The target is the bacterial toxin RelG.

Target sequence: MAYSISYHRLVKSEDIPKLDSAIKTRIKKAIETRLMVAPEKYGEPLRKTLKGYWKLRVGDYRVVFRVEGDEITVLGIRHRRDIYKVMTEGRTQR

Starting minibinder sequence: MKNLTVDELEKKIDKLLADDPEYQYNDDYYEDEKTGDEMIEQKFKRVGGEPLTKGIFNLNDEEEKEKAKEKLIEIIELIEYFLKNR

In silico complex, binder last:
Amino acid sequence: MAYSISYHRLVKSEDIPKLDSAIKTRIKKAIETRLMVAPEKYGEPLRKTLKGYWKLRVGDYRVVFRVEGDEITVLGIRHRRDIYKVMTEGRTQR
Amino acid sequence: MKNLTVDELEKKIDKLLADDPEYQYNDDYYEDEKTGDEMIEQKFKRVGGEPLTKGIFNLNDEEEKEKAKEKLIEIIELIEYFLKNR
Repeated sequence: MAYSISYHRLVKSEDIPKLDSAIKTRIKKAIETRLMVAPEKYGEPLRKTLKGYWKLRVGDYRVVFRVEGDEITVLGIRHRRDIYKVMTEGRTQR
Repeated sequence: MKNLTVDELEKKIDKLLADDPEYQYNDDYYEDEKTGDEMIEQKFKRVGGEPLTKGIFNLNDEEEKEKAKEKLIEIIELIEYFLKNR
């Protein structure tokens, strides 16, 4: 099954520019070969205030996303120690 | 390995697994809703499967921080075992 992917504005403007080229390449590959192929197989569901969202681990970084039908929306790409706060402080848009 | 921090042990796990297609380790840092304490859930599993081992620890508690390190050491040993016997 193939999925389409979109990125939250702040992922493009804030998260991706902060990544060095090595981790950026690893994250891109992980998105293409794992997330877009089988997001719920490779992803881990999040709990509590982030229930309904998923994460994908790439080294020390986390890619937080949601799946709606055939569409994956990436909402955050941050270091594992930062991602929870970033997501709970505005990325989920109620 | 007991002299390493949680962070150093987690970096060792990343190096051992890299982007392994069969096994994954997931850490979930969150804040306890009642106390505000820093919490970690650690899970090691086959991709798509149930956890082979897991634990939840309060990182604001020194005894629990030590247990979190012990869990990471256990996970590293399991990774080495499964990768060697693959």

All structures and outcomes described here come from computation, and none has been measured in the laboratory.

## Variant 1: Asp19 to Glu

Asp19, in a binder loop, forms a salt bridge with RelG's Arg26. What happens when Asp19 to Glu keeps the charge and adds one methylene group?

Result: The variant ranks lower than the start, which remains the working design. It cannot be placed reliably on the target, so no contacts explain the drop.

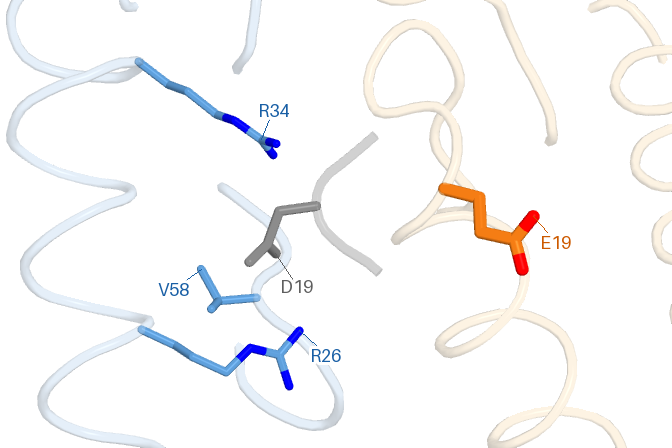
Asp19 (gray) to Glu (orange), with the variant overlaid on the earlier pose and target Arg26, Arg34 and Val58 in blue. Only one of the repeated predictions is pictured each time, with dashes for its possible hydrogen bonds; the text counts only contacts that most of the models share.

## Variant 2: Asp28 to Trp

On the binder's first strand, Asp28 only grazes target Arg47 and Lys55. How does Asp28 to Trp fare, trading a small acid for a large aromatic group?

Result: This is a far better predicted binder, and it becomes the working design. Trp28 nestles against target Leu46, Leu50, Lys55, Val64, Ile83 and Tyr84, probably burying a largely hydrophobic patch that aspartate leaves uncovered. Nearby, binder Glu31 gains contact with target Tyr84, while binder Tyr30 leaves target Arg47.

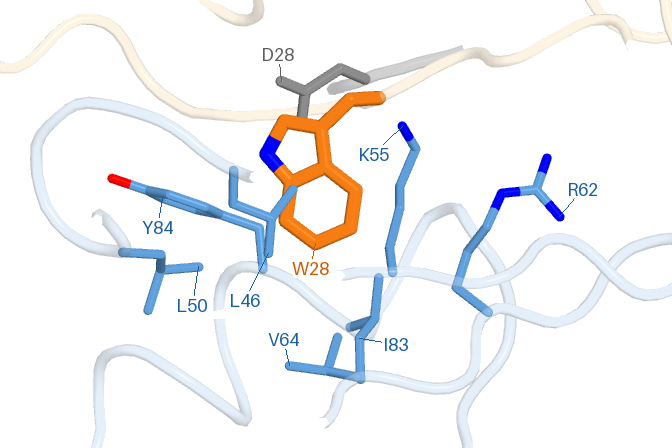
Asp28 to Trp among target Leu46, Leu50, Lys55, Arg62, Val64, Ile83 and Tyr84.

## Variant 3: Asp19 to Glu alongside Trp28

Binder Asp19 now has a backbone hydrogen bond to target Arg34 as well as its salt bridge to Arg26. What does Asp19 to Glu do in this setting?

Result: The edit is expected to hurt and is dropped. Glu19 holds no lasting contact with RelG. Binder Asp14 switches from target Arg26 and Gly59 to Arg57, and target Arg80 loses its packing with binder Glu10 while pairing with binder Asp27. The longer acid seems to fit this loop poorly.

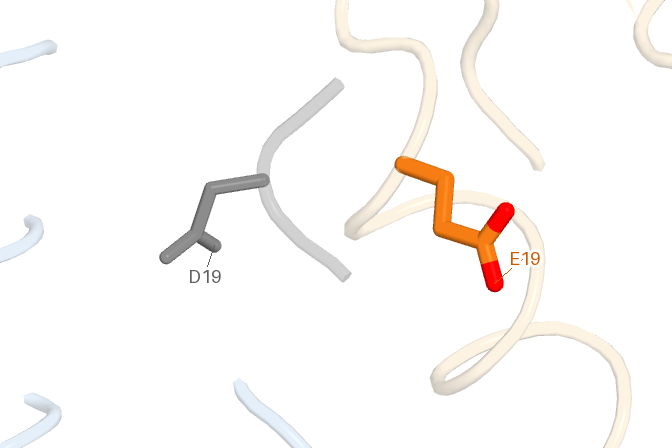
Asp19 to Glu, with the old binder overlaid on the new pose and no target residue near enough to draw.

## Variant 4: Lys43 to Glu

Lys43, on the binder's second strand, pairs with Glu44, an acid on RelG's largely basic face. What follows when Lys43 to Glu reverses the charge?

Result: Predicted affinity falls sharply, and the working design keeps Lys43. No dependable complex emerges, but replacing an attraction with two neighbouring negative charges is a plausible cause.

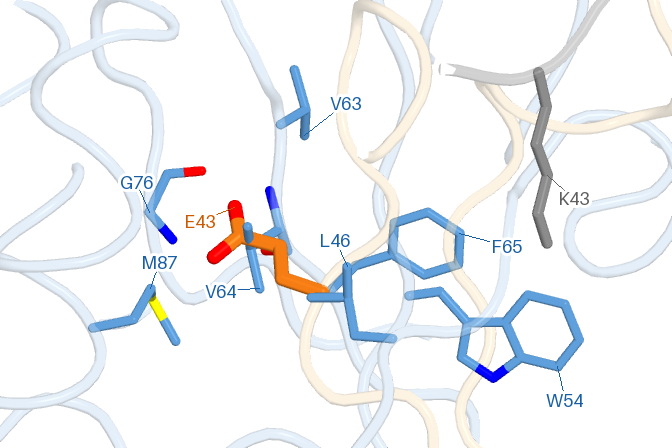
Lys43 to Glu overlaid on the earlier pose, with target residues including Leu46, Trp54 and Phe65.

## Variant 5: Lys43 to Ala and Val47 to Tyr

Beyond the pairing of binder Lys43 with target Glu44, the binder's loop residue Val47 rests against target Lys41 and Tyr42. How do Lys43 to Ala and Val47 to Tyr perform together?

Result: The pair ranks far lower, and neither edit is kept. The binding arrangement is uncertain. Alanine cannot form the salt bridge and tyrosine may be too bulky, but their effects cannot be separated.

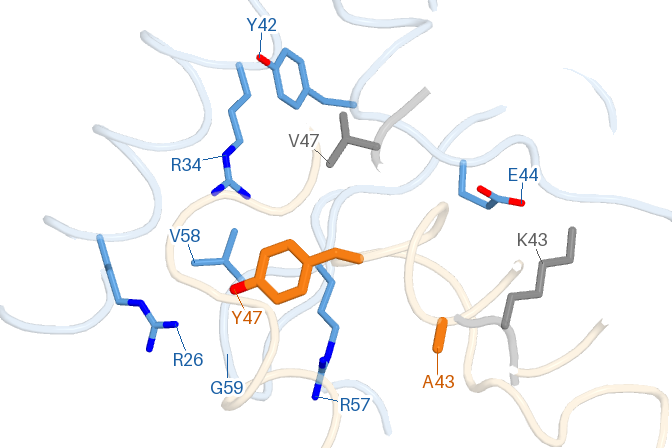
Val47 to Tyr and Lys43 to Ala overlaid on the earlier pose, with target residues including Tyr42, Glu44 and Arg57.

## Variant 6: Tyr30 to Ile

Tyr30, on the binder's first strand, lies against target Tyr84. What comes of Tyr30 to Ile, which swaps the ring for a branched aliphatic chain?

Result: The variant is a much poorer predicted binder, so Tyr30 stays. Ile30 still meets target Tyr84, but binder Glu31 no longer does. A broad aromatic ring may support this stretch of the interface better than isoleucine can.

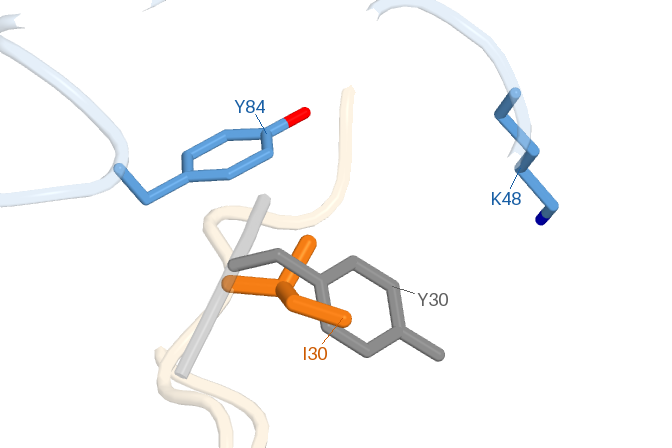
Tyr30 to Ile beside target Lys48 and Tyr84.

## Variant 7: Asp20 to Val

The binder's loop residue Asp20 makes only glancing contact with target Arg34. Is the nonpolar edit Asp20 to Val expected to help or hurt?

Result: It is expected to hurt and is set aside. Val20 finds no consistent partner, and binder Glu10, Asp14 and Asp27 rearrange their contacts as in variant 3. Aspartate may help to shape the loop or complement the nearby positive charge.

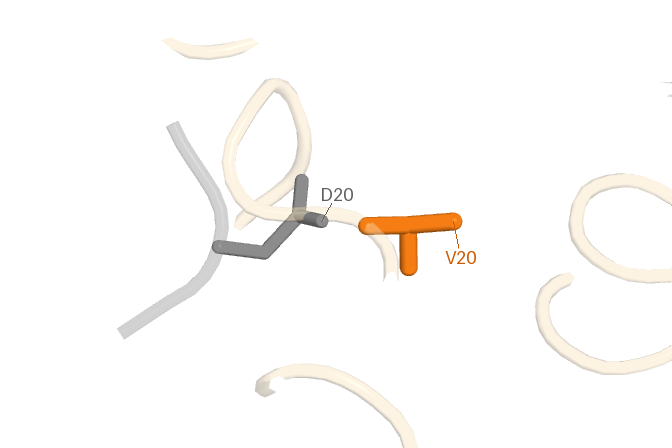
Asp20 to Val, with the old binder overlaid on the new pose and no target residue within drawing range.

## Variant 8: Pro21 to Glu and Tyr29 to Leu

Pro21, in the same binder loop, has no regular target partner, while Tyr29 on the first strand leans on target Arg80 and Arg81. Where do Pro21 to Glu and Tyr29 to Leu take the design?

Result: The variant ranks higher, and both edits enter the working design. Glu21 brushes target Arg34, and Leu29 retains contact with Arg80 and Arg81. Binder Glu10 and Asp27 gain salt bridges to target Arg57 and Arg80 respectively, while binder Asn26 eases away from target Glu44. Another acid near a basic surface could help, as could a smaller residue at position 29, but neither is tested alone.

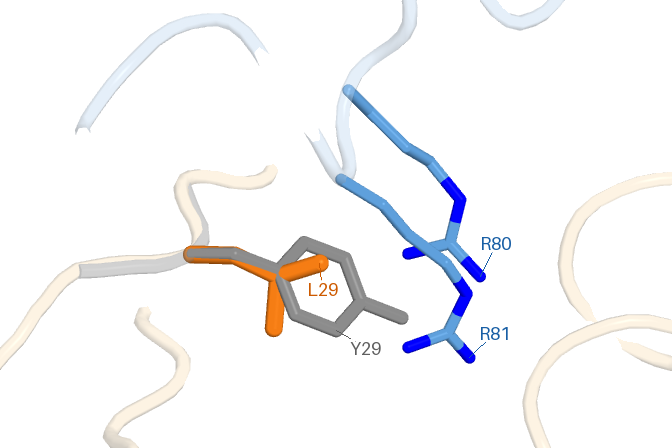
Tyr29 to Leu with target Arg80 and Arg81.

## Variant 9: Asp19 to Glu alongside Glu21

With Glu21 in the loop, binder Asp19 still engages target Arg26 and Arg34. How does Asp19 to Glu turn out here?

Result: It is expected to reduce affinity greatly and is rejected. Glu19 keeps neither partner, binder Asp20 loses its backbone hydrogen bond to target Arg34, and binder Glu10 comes off target Arg80. In each background tried, the short reach of aspartate appears to matter beyond its charge.

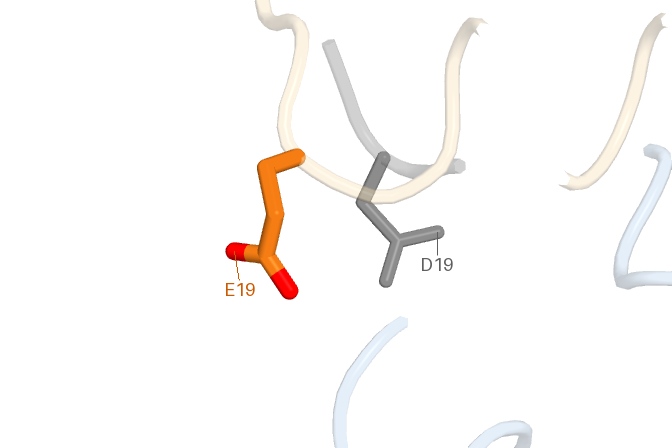
Asp19 to Glu, with the previous binder superimposed on the new pose and no target residue close enough to show.

## Variant 10: Asp20 to Arg and Asn26 to Asp

Binder Asp20 makes a backbone hydrogen bond to target Arg34, and Asn26 on the binder's first strand lightly contacts target Glu44, Lys55 and Arg57. What is the effect of Asp20 to Arg with Asn26 to Asp?

Result: The combination ranks lower and is not carried forward. Arg20 has no stable target contact. Asp26 forms a salt bridge with target Lys55 but also presses against the like-charged Glu44, and binder Asp14 exchanges target Arg26 for Arg57. Repulsion at position 26 or a disturbed loop could be responsible.

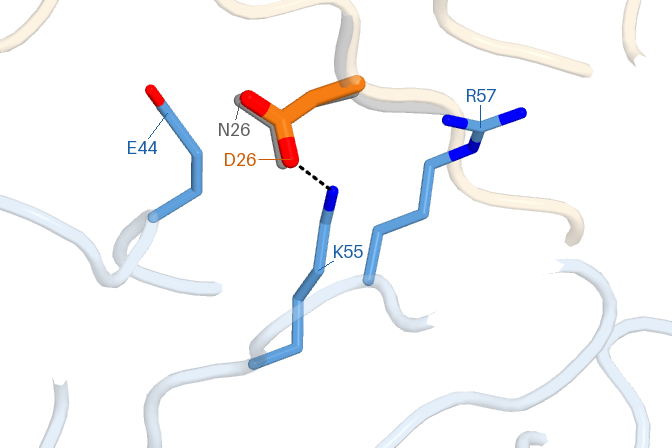
Asn26 to Asp near target Glu44, Lys55 and Arg57.

## Variant 11: Asn26 to Glu and Leu29 to Tyr

Binder Asn26 sits loosely by target Glu44, Lys55 and Arg57, and binder Leu29 lies along target Arg80 and Arg81. What if Asn26 to Glu accompanies the reversion Leu29 to Tyr?

Result: A far poorer predicted binder emerges, and the working design stands. Glu26 pairs with target Lys55 and touches Glu44, while Tyr29 keeps both arginine contacts. Target Arg57 shifts from binder Glu10 to Asp14. An acid beside target Glu44 is again suspect, though the tyrosine may share the blame.

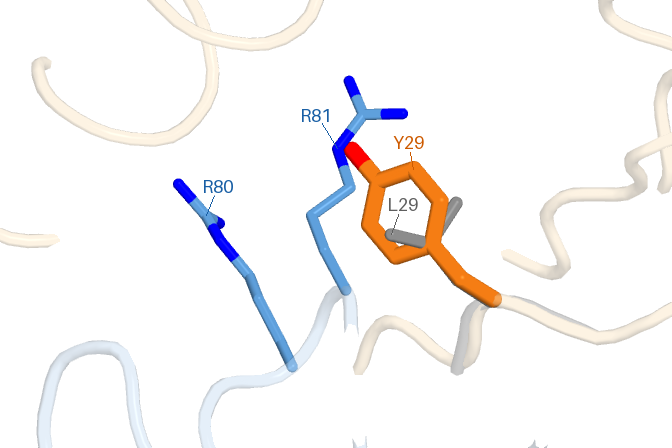
Leu29 to Tyr with target Arg80 and Arg81.

## Variant 12: Val47 to Leu

The binder's loop residue Val47 sits against target Lys41 and Tyr42. How does this site respond to Val47 to Leu, which adds a carbon and moves the branch outward?

Result: The variant ranks far lower, so Val47 is retained. Its position on RelG is too uncertain to read contacts from. As with the tyrosine in variant 5, the site may lack room for more than valine.

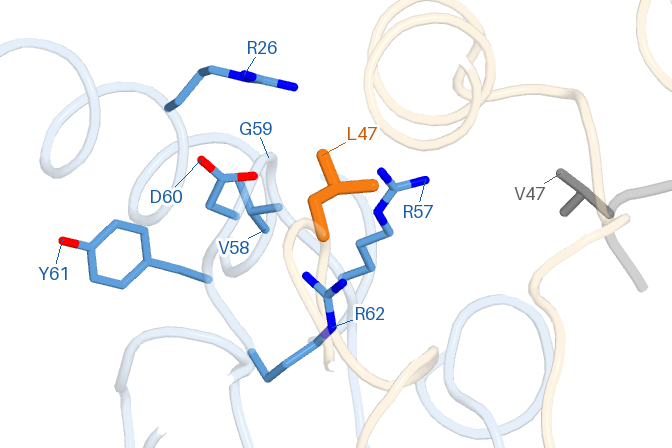
Val47 to Leu overlaid on the earlier pose, with target residues including Arg26, Arg57 and Tyr61.

## Variant 13: Ala18 to Gly

Ala18, in the loop after the binder's first helix, just reaches target Arg26. What does removing its methyl group through Ala18 to Gly do?

Result: The edit is expected to enhance affinity and joins the working design. Gly18 skims target Arg26 and Arg57, while binder Glu10 loses its salt bridge and backbone hydrogen bond to Arg57. These contacts do not explain the gain; perhaps glycine lets the loop bend more comfortably.

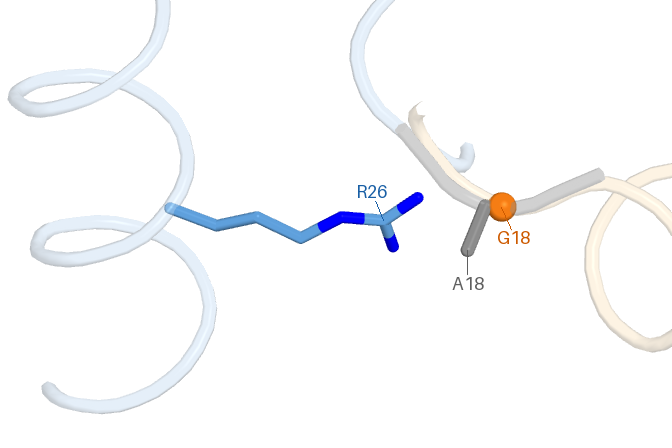
Ala18 to Gly beside target Arg26.

## Variant 14: Asp14 to His

On the binder's first helix, Asp14 forms a salt bridge with target Arg26. How does Asp14 to His, with its mostly neutral ring, compare?

Result: It is expected to hurt considerably, and Asp14 remains. His14 hydrogen bonds to target Arg57 and contacts Gly59, but the Arg26 bridge disappears, as does one between binder Lys11 and target Asp60. The new contacts probably cannot repay the lost charge pairs.

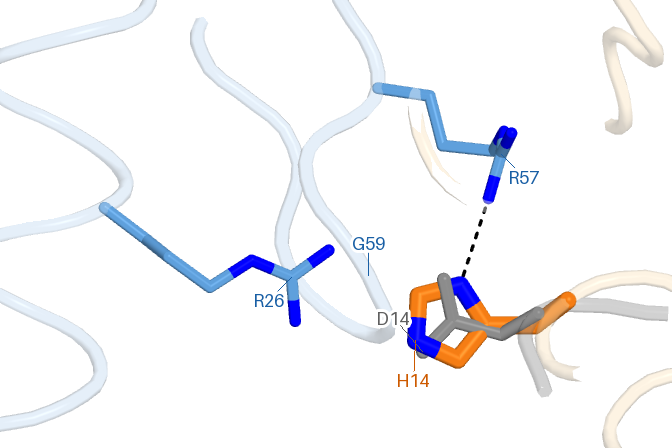
Asp14 to His with target Arg26, Arg57 and Gly59.

## Variant 15: Glu41 to Asp

Glu41, on the binder's second strand, pairs with target Arg47. What happens when Glu41 to Asp shortens the acid?

Result: Predicted binding is much weaker, and the edit is discarded. The modelled complex is unreliable, so it is only an inference that aspartate falls short of the arginine.

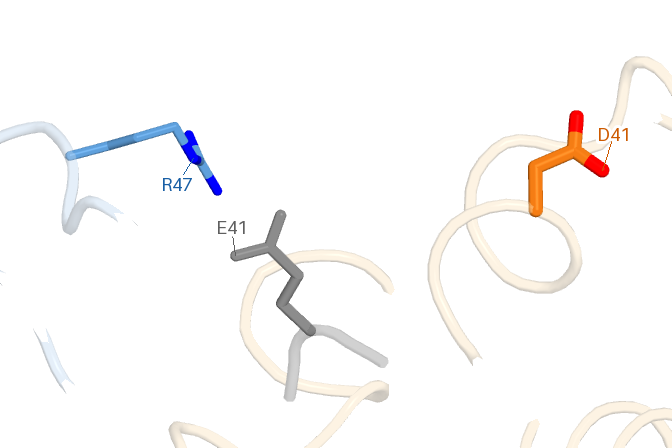
Glu41 to Asp overlaid on the earlier pose, next to target Arg47.

## Variant 16: Trp28 to Asp

Binder Trp28 now contacts target Leu46, Leu50, Lys55, Arg62, Val64, Ile83 and Tyr84. With the later edits in place, where does the reversion Trp28 to Asp rank?

Result: It ranks far lower, with no well-defined placement on RelG, and Trp28 stays. This mirrors variant 2 and supports the idea that covering the hydrophobic patch anchors the binder.

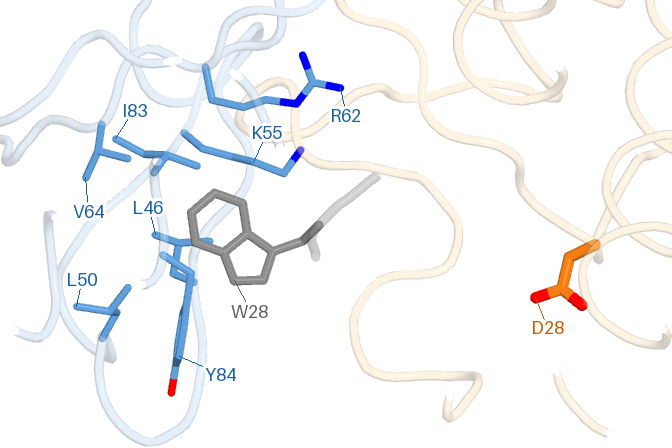
Trp28 to Asp overlaid on the earlier pose, among target residues including Leu46, Leu50, Val64, Ile83 and Tyr84.

## Variant 17: Asp19 to Trp

In the binder loop, Asp19 has its salt bridge to target Arg26 and its backbone hydrogen bond to Arg34. What does Asp19 to Trp bring to this site?

Result: The variant is a poorer predicted binder and is not adopted. Trp19 settles against target Arg34 and Leu56 but gives up both polar contacts. Hydrogen bonds from binder Asp20 to target Arg34 and from binder Gln24 to target Tyr42 also vanish. The added packing seems worth less than the network it displaces.

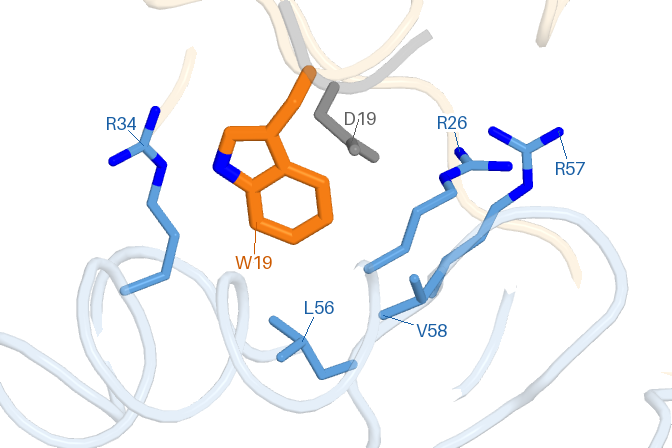
Asp19 to Trp with target Arg26, Arg34, Leu56, Arg57 and Val58.

## What RelG wants from a binder

The best design overall is variant 13, which carries Ala18 to Gly, Pro21 to Glu, Asp28 to Trp and Tyr29 to Leu. It ranks far higher than the start, and its interface is predicted with confidence.

Final sequence: MKNLTVDELEKKIDKLLGDDEEYQYNDWLYEDEKTGDEMIEQKFKRVGGEPLTKGIFNLNDEEEKEKAKEKLIEIIELIEYFLKNR

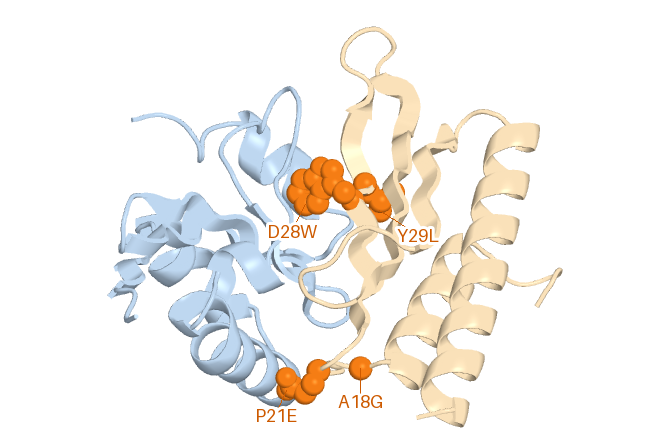
The final complex, with RelG in pale blue, the binder in pale orange and side chains that differ from the start as orange spheres.

The predictions favor a binder strand that sets tryptophan at position 28 into RelG's hydrophobic patch and tyrosine at position 30 against target Tyr84. Around this anchor they favor charges matched in sign and reach: binder Asp14 and Asp19 for target Arg26, binder Glu41 for target Arg47, and binder Lys43 for target Glu44. Binder Asp7, Asp27 and Glu38 also pair with target arginines, though no variant tests them.

In the binder's loops, the preferred residues are glycine at 18, aspartate at 20 and a compact valine at 47. Glu21 and Leu29 are supported only as a pair. The predictions argue against lengthening Asp19 or making it aromatic, shortening Glu41, neutralizing Asp14, reversing the charge of Lys43 and enlarging Val47. More tentatively, they also disfavor an acid at binder position 26, next to RelG's Glu44.